# Nanobody replacements against a RelE/ParE family toxin

The target is a type II toxin-antitoxin system RelE/ParE family toxin from Myxococcota, possibly a single domain of it.

Target sequence: MKVVFLGRSAAQARAVEAWWRDNQGSSSLFTNELALALRLLKRAPEMGAPYAPRADRGVRRLLLRRTQYHIYYVYDRDKKVIGVLAIWSCLRGKPPKLG

Starting nanobody, numbered sequentially like the target: QVQLQESGGGLVQAGGSLRLSCAASGNLLNVIFMGWYRQAPGKEREFVASILRSGVINYADSVKGRFTISRDNAKNTVYLQMNSLKPEDTAVYYCAVVKPVGGGPVSSIKYWGQGTQVTVSS

Computed backbone of the complex, before any changes:
């Protein structure tokens, strides 16, 4: 099972990491939660809830309960790839673009 | 707008204790965290402790085991219990509320209180 960061998701992950480092003295709360979540997705790639606005494209969403981010992703069963589309705070009023 | 008012600072002997309070008012929707920072003379403001919307608590390494953050959601108030105080804890302590702003992935705004002086004498 392989995880790839697609579109802006890698840049979003880096921006979130920097924000936590600047605001909490370290990014470890976020980076540890993200790492654990990605390991869980590798074992159970369908554990995220279907994301209704893009369910037609198989988009799923996993909540990081501690830091309150969502991982938006797709799972390619044939290629055994998890494609991360966005990392986005659930406290923001506007959802990420997934196009 | 968020308004913050700290209280509870003062002069205390090393080994002593103080309890800081921060009452928050105004628009408190979608707060990411509330917390405490401190600034000693000649130093940059540094993180001390926070409590996230989820209830997760984080401490700076220098205060772990000595300081305890808590909140009373009914009063929109955050507390910092400071035990086993040391002279290096001497600083102005600032309460902060952090909220998301704009449409960006990490854009945020930090609201600050006026600060309360804590002085720990040997």
């Amino acid at each position: 099972m392989k995880v790839v960061f697609l579109g802006r998701s890698a840049a979003q992950a880096r921006a979130v990491e920097a924000w936590w480092r600047d605001n909490q003295g370290s990014s470890s709360l976020f980076t540890n939660e993200l790492a654990l979540a990605l390991r869980l997705l590798k074992r159970a790639p369908e554990m995220g809830a279907p994301y209704a606005p893009r369910a037609d494209r198989g988009v799923r969403r996993l909540l990081l309960r501690r830091t309150q981010y969502h991982i938006y992703y797709v799972y390619d069963r044939d290629k055994k790839v998890i494609g991360v589309l966005a990392i986005w705070s659930c406290l923001r009023g506007k959802p990420p673009k997934l196009g | 707008q968020v308004q913050l008012q700290e209280s509870g600072g003062g002069l205390v002997q090393a080994g002593g204790s103080l309890r800081l309070s921060c009452a928050a008012s105004g628009n408190l929707l979608n707060v990411i965290f509330m917390g405490w920072y401190r600034q000693a003379p000649g130093k940059e403001r540094e993180f001390v402790a926070s409590i996230l919307r989820s209830g997760v608590i984080n401490y700076a390494d220098s205060v772990k085991g000595r300081f305890t953050i808590s909140r009373d959601n009914a009063k929109n108030t955050v507390y910092l219990q400071m035990n086993s105080l040391k002279p290096e804890d001497t600083a102005v302590y600032y309460c902060a509320v952090v909220k998301p702003v704009g449409g960006g992935p990490v854009s945020s705004i930090k609201y600050w209180g006026q600060g309360t002086q804590v002085t720990v004498s040997s």

All structures and binding outcomes here are computational predictions, not experimental measurements.

## Arg53Leu

With Arg53Leu in the binder's CDR2, predicted binding stays about where it is. Both side chains rest against the target's Leu91, which suggests that this contact needs nonpolar carbons more than a positive charge. The starting nanobody remains the best design so far.

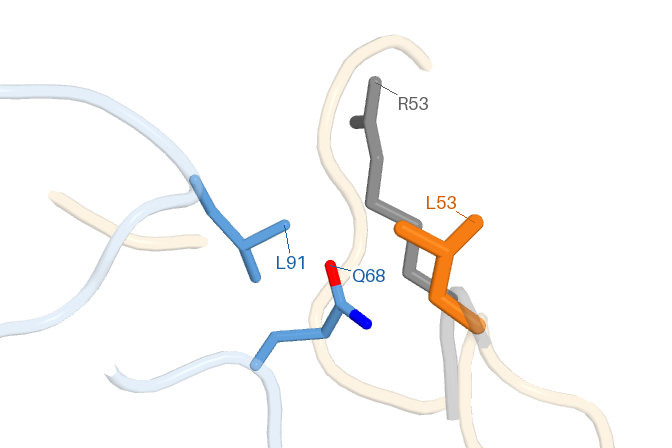
Arg53Leu near the target's Gln68 and Leu91, with the old side chain gray, the new one orange and target residues blue. Each close-up shows one of several predicted models, with close polar atoms joined by dashes; the text goes by what most predictions agree on, which may be fewer bonds.

## Pro105Arg

In silico, Pro105Arg in CDR3 should lower affinity. Proline lies against the target's Trp88. Arginine gives that up and, although its backbone bonds to the target's Arg92, brings like charges together. Binder residues Val106 and Ser107 also lose backbone hydrogen bonds. Repulsion and a disturbed loop are plausible causes, and proline stays.

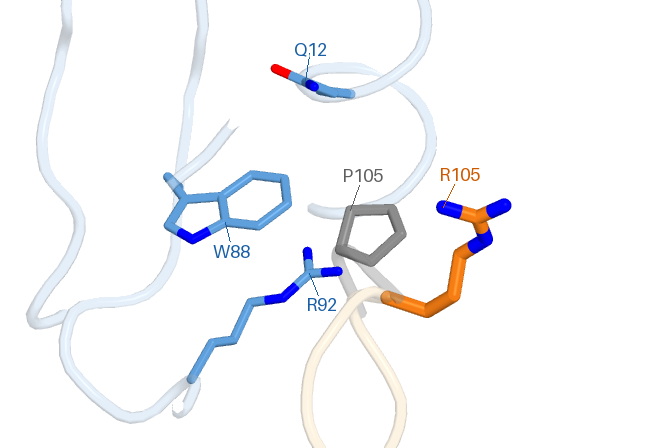
Pro105Arg with the target's Gln12, Trp88 and Arg92.

## Val56Thr

Val56Thr in CDR2 is expected to raise affinity. Valine touches the target's Leu29 and Arg66. Threonine keeps only Arg66, while the binder's Leu52 and Asn58 take over contact with Leu29. A similarly sized but more polar side chain may suit a spot beside arginine, though no new hydrogen bond appears. This candidate becomes the best design so far.

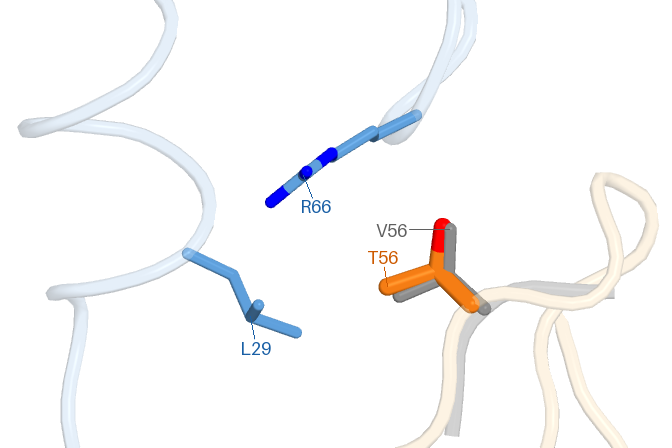
Val56Thr with the target's Leu29 and Arg66.

## Ser50Thr

Modeling suggests that the binder loses affinity upon Ser50Thr in CDR2. Threonine preserves serine's hydrogen bond to the target's Gln24 and adds nonpolar contact there, but the binder's Phe33 loses touch with that glutamine. The extra methyl may crowd this spot, so serine is kept.

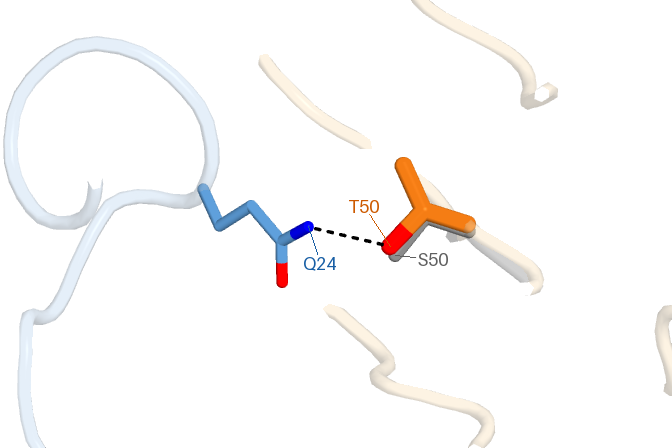
Ser50Thr with the target's Gln24.

## Asn30Asp

Predicted binding goes down with Asn30Asp in CDR1. Either residue only grazes the target's Leu91. Elsewhere, contact with the target's Leu29 passes from the binder's Asn58 to Thr56. These small shifts do not explain the loss, and the replacement is dropped.

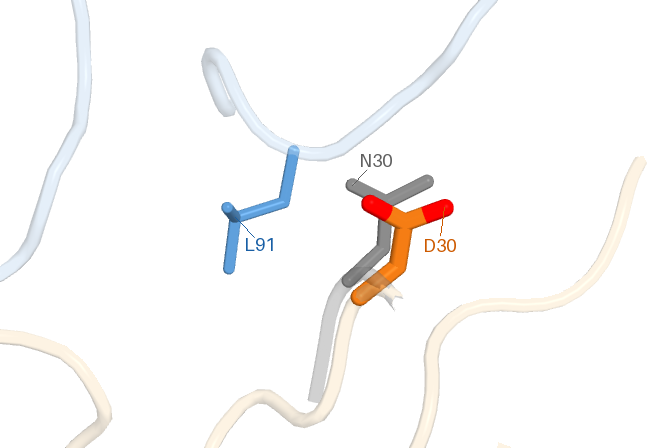
Asn30Asp with the target's Leu91.

## Leu52Phe

In silico, Leu52Phe in CDR2 should weaken binding. Leucine spans the target's Trp20 and Leu29, whereas phenylalanine touches Trp20 and Gln24. New hydrogen bonds to the target's backbone form nearby, but the binder's Ser54 no longer nestles against Arg66, nor its Val98 against Trp19. The ring probably fits less well, and leucine stays.

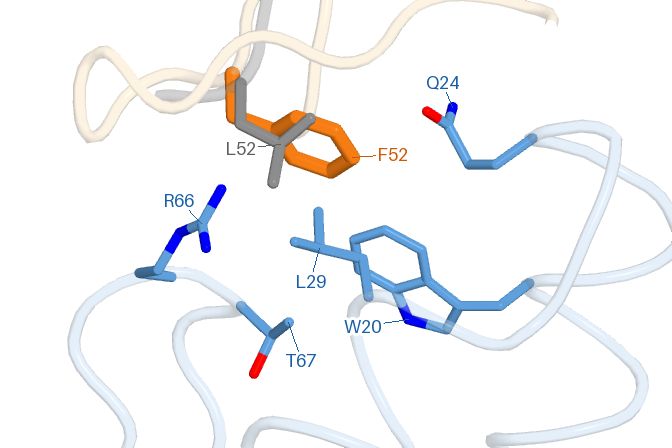
Leu52Phe among the target's Trp20, Gln24, Leu29, Arg66 and Thr67.

## Ser108Met

Ser108Met in CDR3 is expected to reduce affinity. Serine both touches and hydrogen-bonds to the target's Trp19, while methionine only touches it. The binder's Ile32 also shifts from Trp19 and Leu91 to Trp20. Added bulk seems a poor exchange for the hydroxyl, and the candidate is set aside.

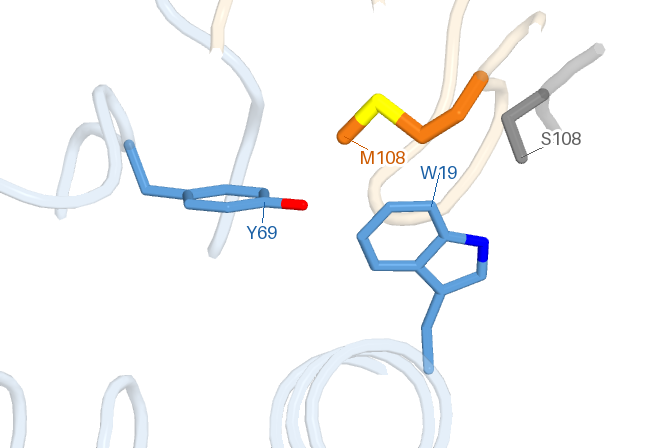
Ser108Met with the target's Trp19 and Tyr69.

## Leu52His

Modeling suggests a large loss of affinity upon Leu52His. The candidate has no reliable placement on the target, so its contacts are unknown. Histidine is a ring, like phenylalanine, but also polar, which may suit the target's greasy Trp20 and Leu29 even less. Leucine is retained.

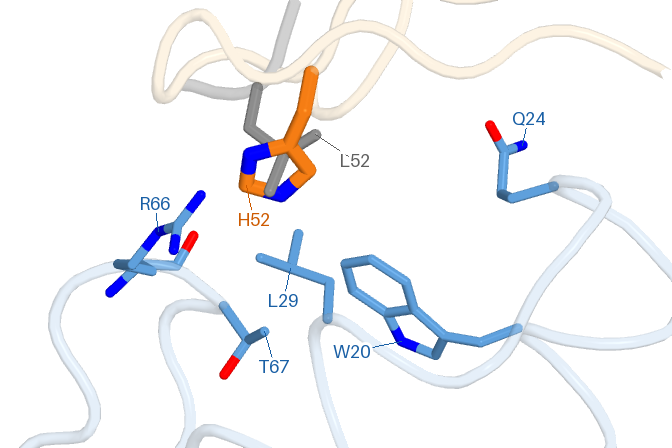
Leu52His with the target's Trp20, Gln24, Leu29, Arg66 and Thr67.

## Val106Pro

With Val106Pro in CDR3, computed binding falls. Valine sits against the target's Ala15, Val16 and Trp19, with backbone hydrogen bonds to Trp19 and Arg92. Proline loses Val16 and the Arg92 bond, and the binder's Pro105 loses its own bond to Arg92. A second consecutive proline may constrain the loop awkwardly, so valine stays.

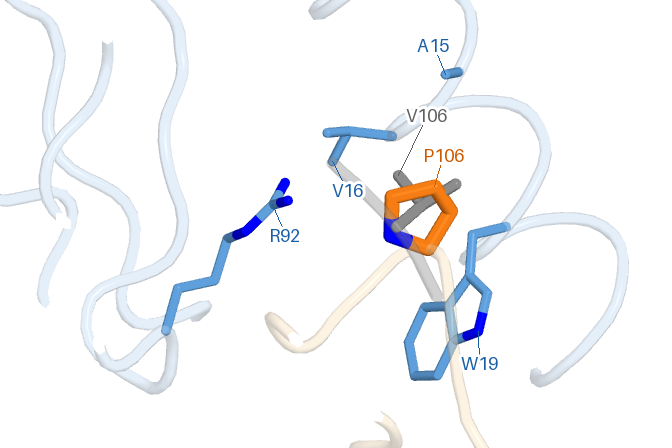
Val106Pro with the target's Ala15, Val16, Trp19 and Arg92.

## Phe33Tyr

In silico, Phe33Tyr in CDR1 should strengthen binding. The ring still meets the target's Trp19 and Gln24, but exchanges Asn23 for Trp20. No hydrogen bond appears for the new hydroxyl, so reaching both tryptophans is the likelier benefit. The best design so far now carries Tyr33 and Thr56.

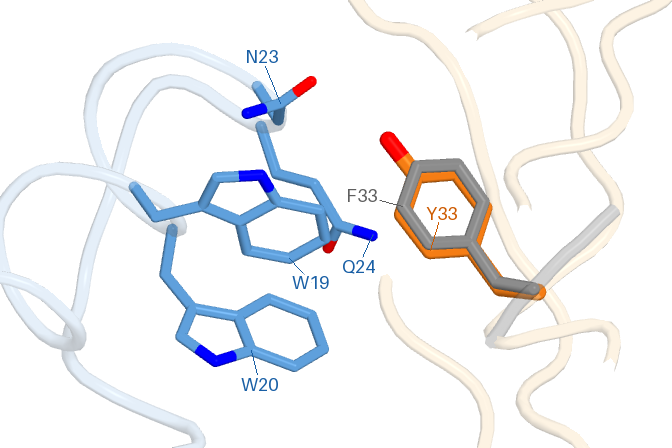
Phe33Tyr with the target's Trp19, Trp20, Asn23 and Gln24.

## Lys110Gly

Lys110Gly in CDR3 is expected to lower affinity sharply. Lysine hydrogen-bonds to the target's Asn23, and the glycine candidate yields no trustworthy complex. Removing the side chain presumably costs that bond and may also loosen the base of the loop. Lysine stays.

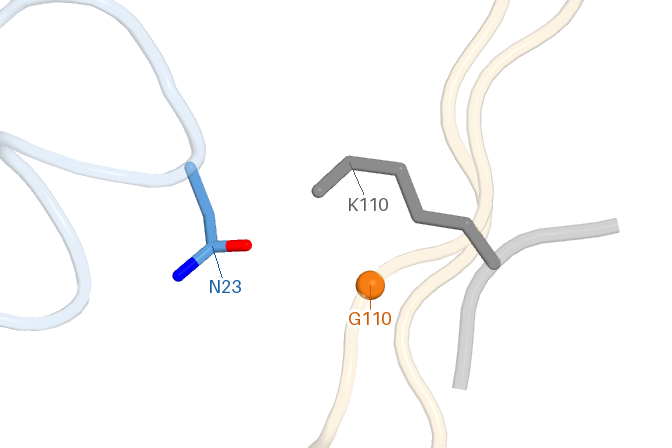
Lys110Gly with the target's Asn23.

## Asn30Tyr

Modeling suggests that affinity drops upon Asn30Tyr. Despite its size, tyrosine merely brushes the target's Leu91, as asparagine does. Farther off, the binder's Tyr33 loses Trp20, and its Pro100 and Pro105 lose their contacts with Arg92. Since aspartate also fares worse, asparagine may help shape CDR1, and it is kept.

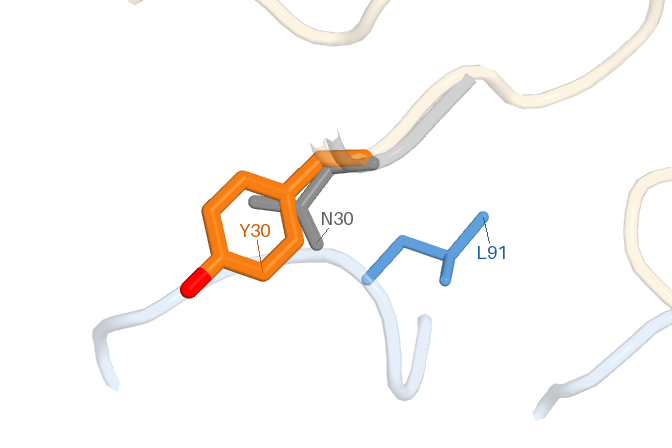
Asn30Tyr with the target's Leu91.

## Tyr33Ser

Predicted binding falls steeply with Tyr33Ser, and no dependable bound arrangement emerges. Serine offers a hydroxyl but is probably too short to cover the target's Trp19, Trp20 and Gln24 as tyrosine does. The replacement is discarded.

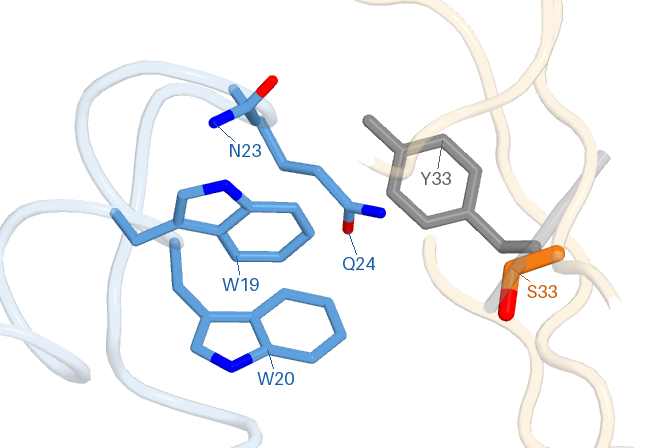
Tyr33Ser laid onto the earlier design's pose, with the target's Trp19, Trp20, Asn23 and Gln24.

## Val106Pro alongside Tyr33

In silico, Val106Pro should also lower affinity with Tyr33 present. Proline again loses the target's Val16 and the backbone bond to Arg92. The binder's Gly103 gains a bond to Arg92, but its Pro100 and Ser107 let go of that residue, and Tyr33 loses Trp20. This again points to a loop that fits better with valine, which stays.

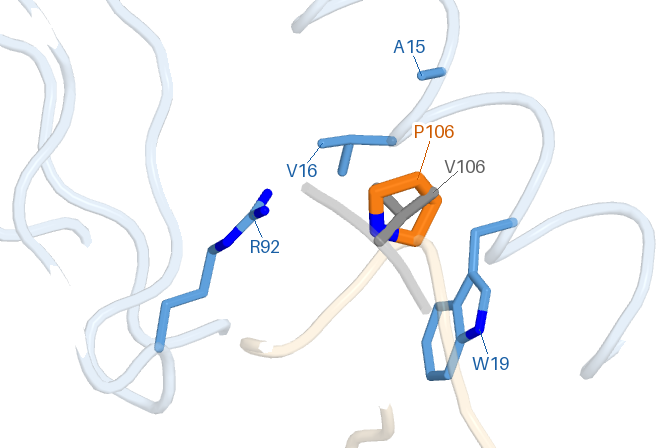
Val106Pro with the target's Ala15, Val16, Trp19 and Arg92.

## Tyr33Asn

Tyr33Asn is expected to weaken binding greatly, and the candidate cannot be placed with confidence. Asparagine is longer than serine but likewise lacks a broad face for the target's Trp19 and Trp20. Together, the variants suggest that this position needs an aromatic ring. Tyrosine remains.

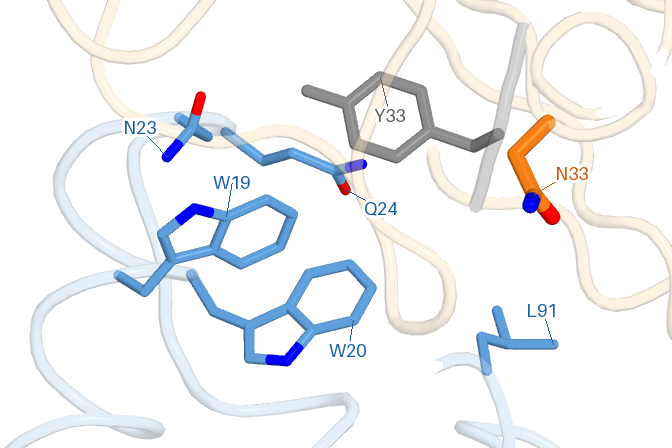
Tyr33Asn laid onto the earlier design's pose, with the target's Trp19, Trp20, Asn23, Gln24 and Leu91.

## Ser107Asp

Modeling suggests that the binder gains affinity upon Ser107Asp in CDR3. Both residues hydrogen-bond through their backbone to the target's Arg92, so the contacts alone do not explain the gain. A negative charge near that arginine may help, although no salt bridge appears. The replacement is carried forward.

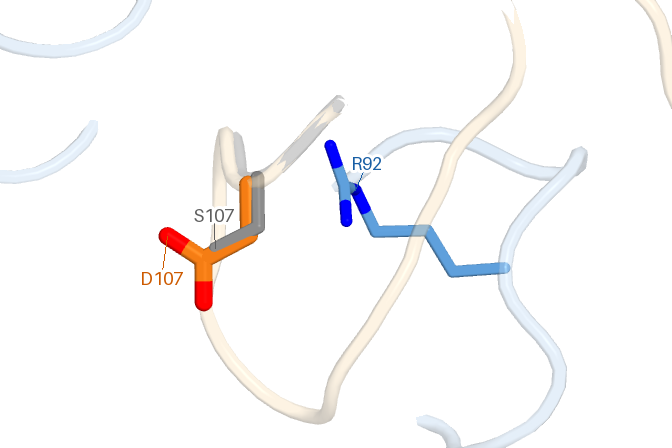
Ser107Asp with the target's Arg92.

## The final design

The best design overall combines Phe33Tyr, Val56Thr and Ser107Asp. It is predicted to bind far better than the starting nanobody, with a confidently modeled interface.

Final sequence: QVQLQESGGGLVQAGGSLRLSCAASGNLLNVIYMGWYRQAPGKEREFVASILRSGTINYADSVKGRFTISRDNAKNTVYLQMNSLKPEDTAVYYCAVVKPVGGGPVDSIKYWGQGTQVTVSS

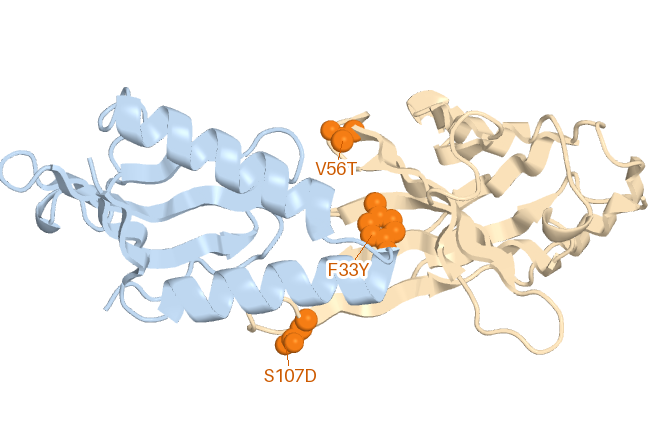
The whole final complex, with the target pale blue, the binder pale orange and the side chains that differ from the start as orange spheres.

## What this target wants from a binder

The predictions favor close nonpolar contact around the target's Trp19 and Trp20. On the binder, that means an aromatic ring at 33, preferably tyrosine, with leucine at 52 and valine at 106. The binder's Ile32 and Val98 also touch Trp19 but are not varied here.

Around this core, the favored binder residues are polar: Ser108 bonding to Trp19, Ser50 to Gln24 and Lys110 to Asn23, with Thr56 beside Arg66. Toward the target's Trp88 and Arg92, the models favor proline at 105, aspartate at 107 and an intact set of CDR3 backbone hydrogen bonds. Binder position 53 accepts either arginine or leucine.

The predictions argue most strongly against small polar residues at binder position 33, histidine at 52 and glycine at 110. They also disfavor extra bulk at 50, 52 or 108, proline at 106, aspartate or tyrosine at 30, and a positive charge at 105 beside the target's Arg92.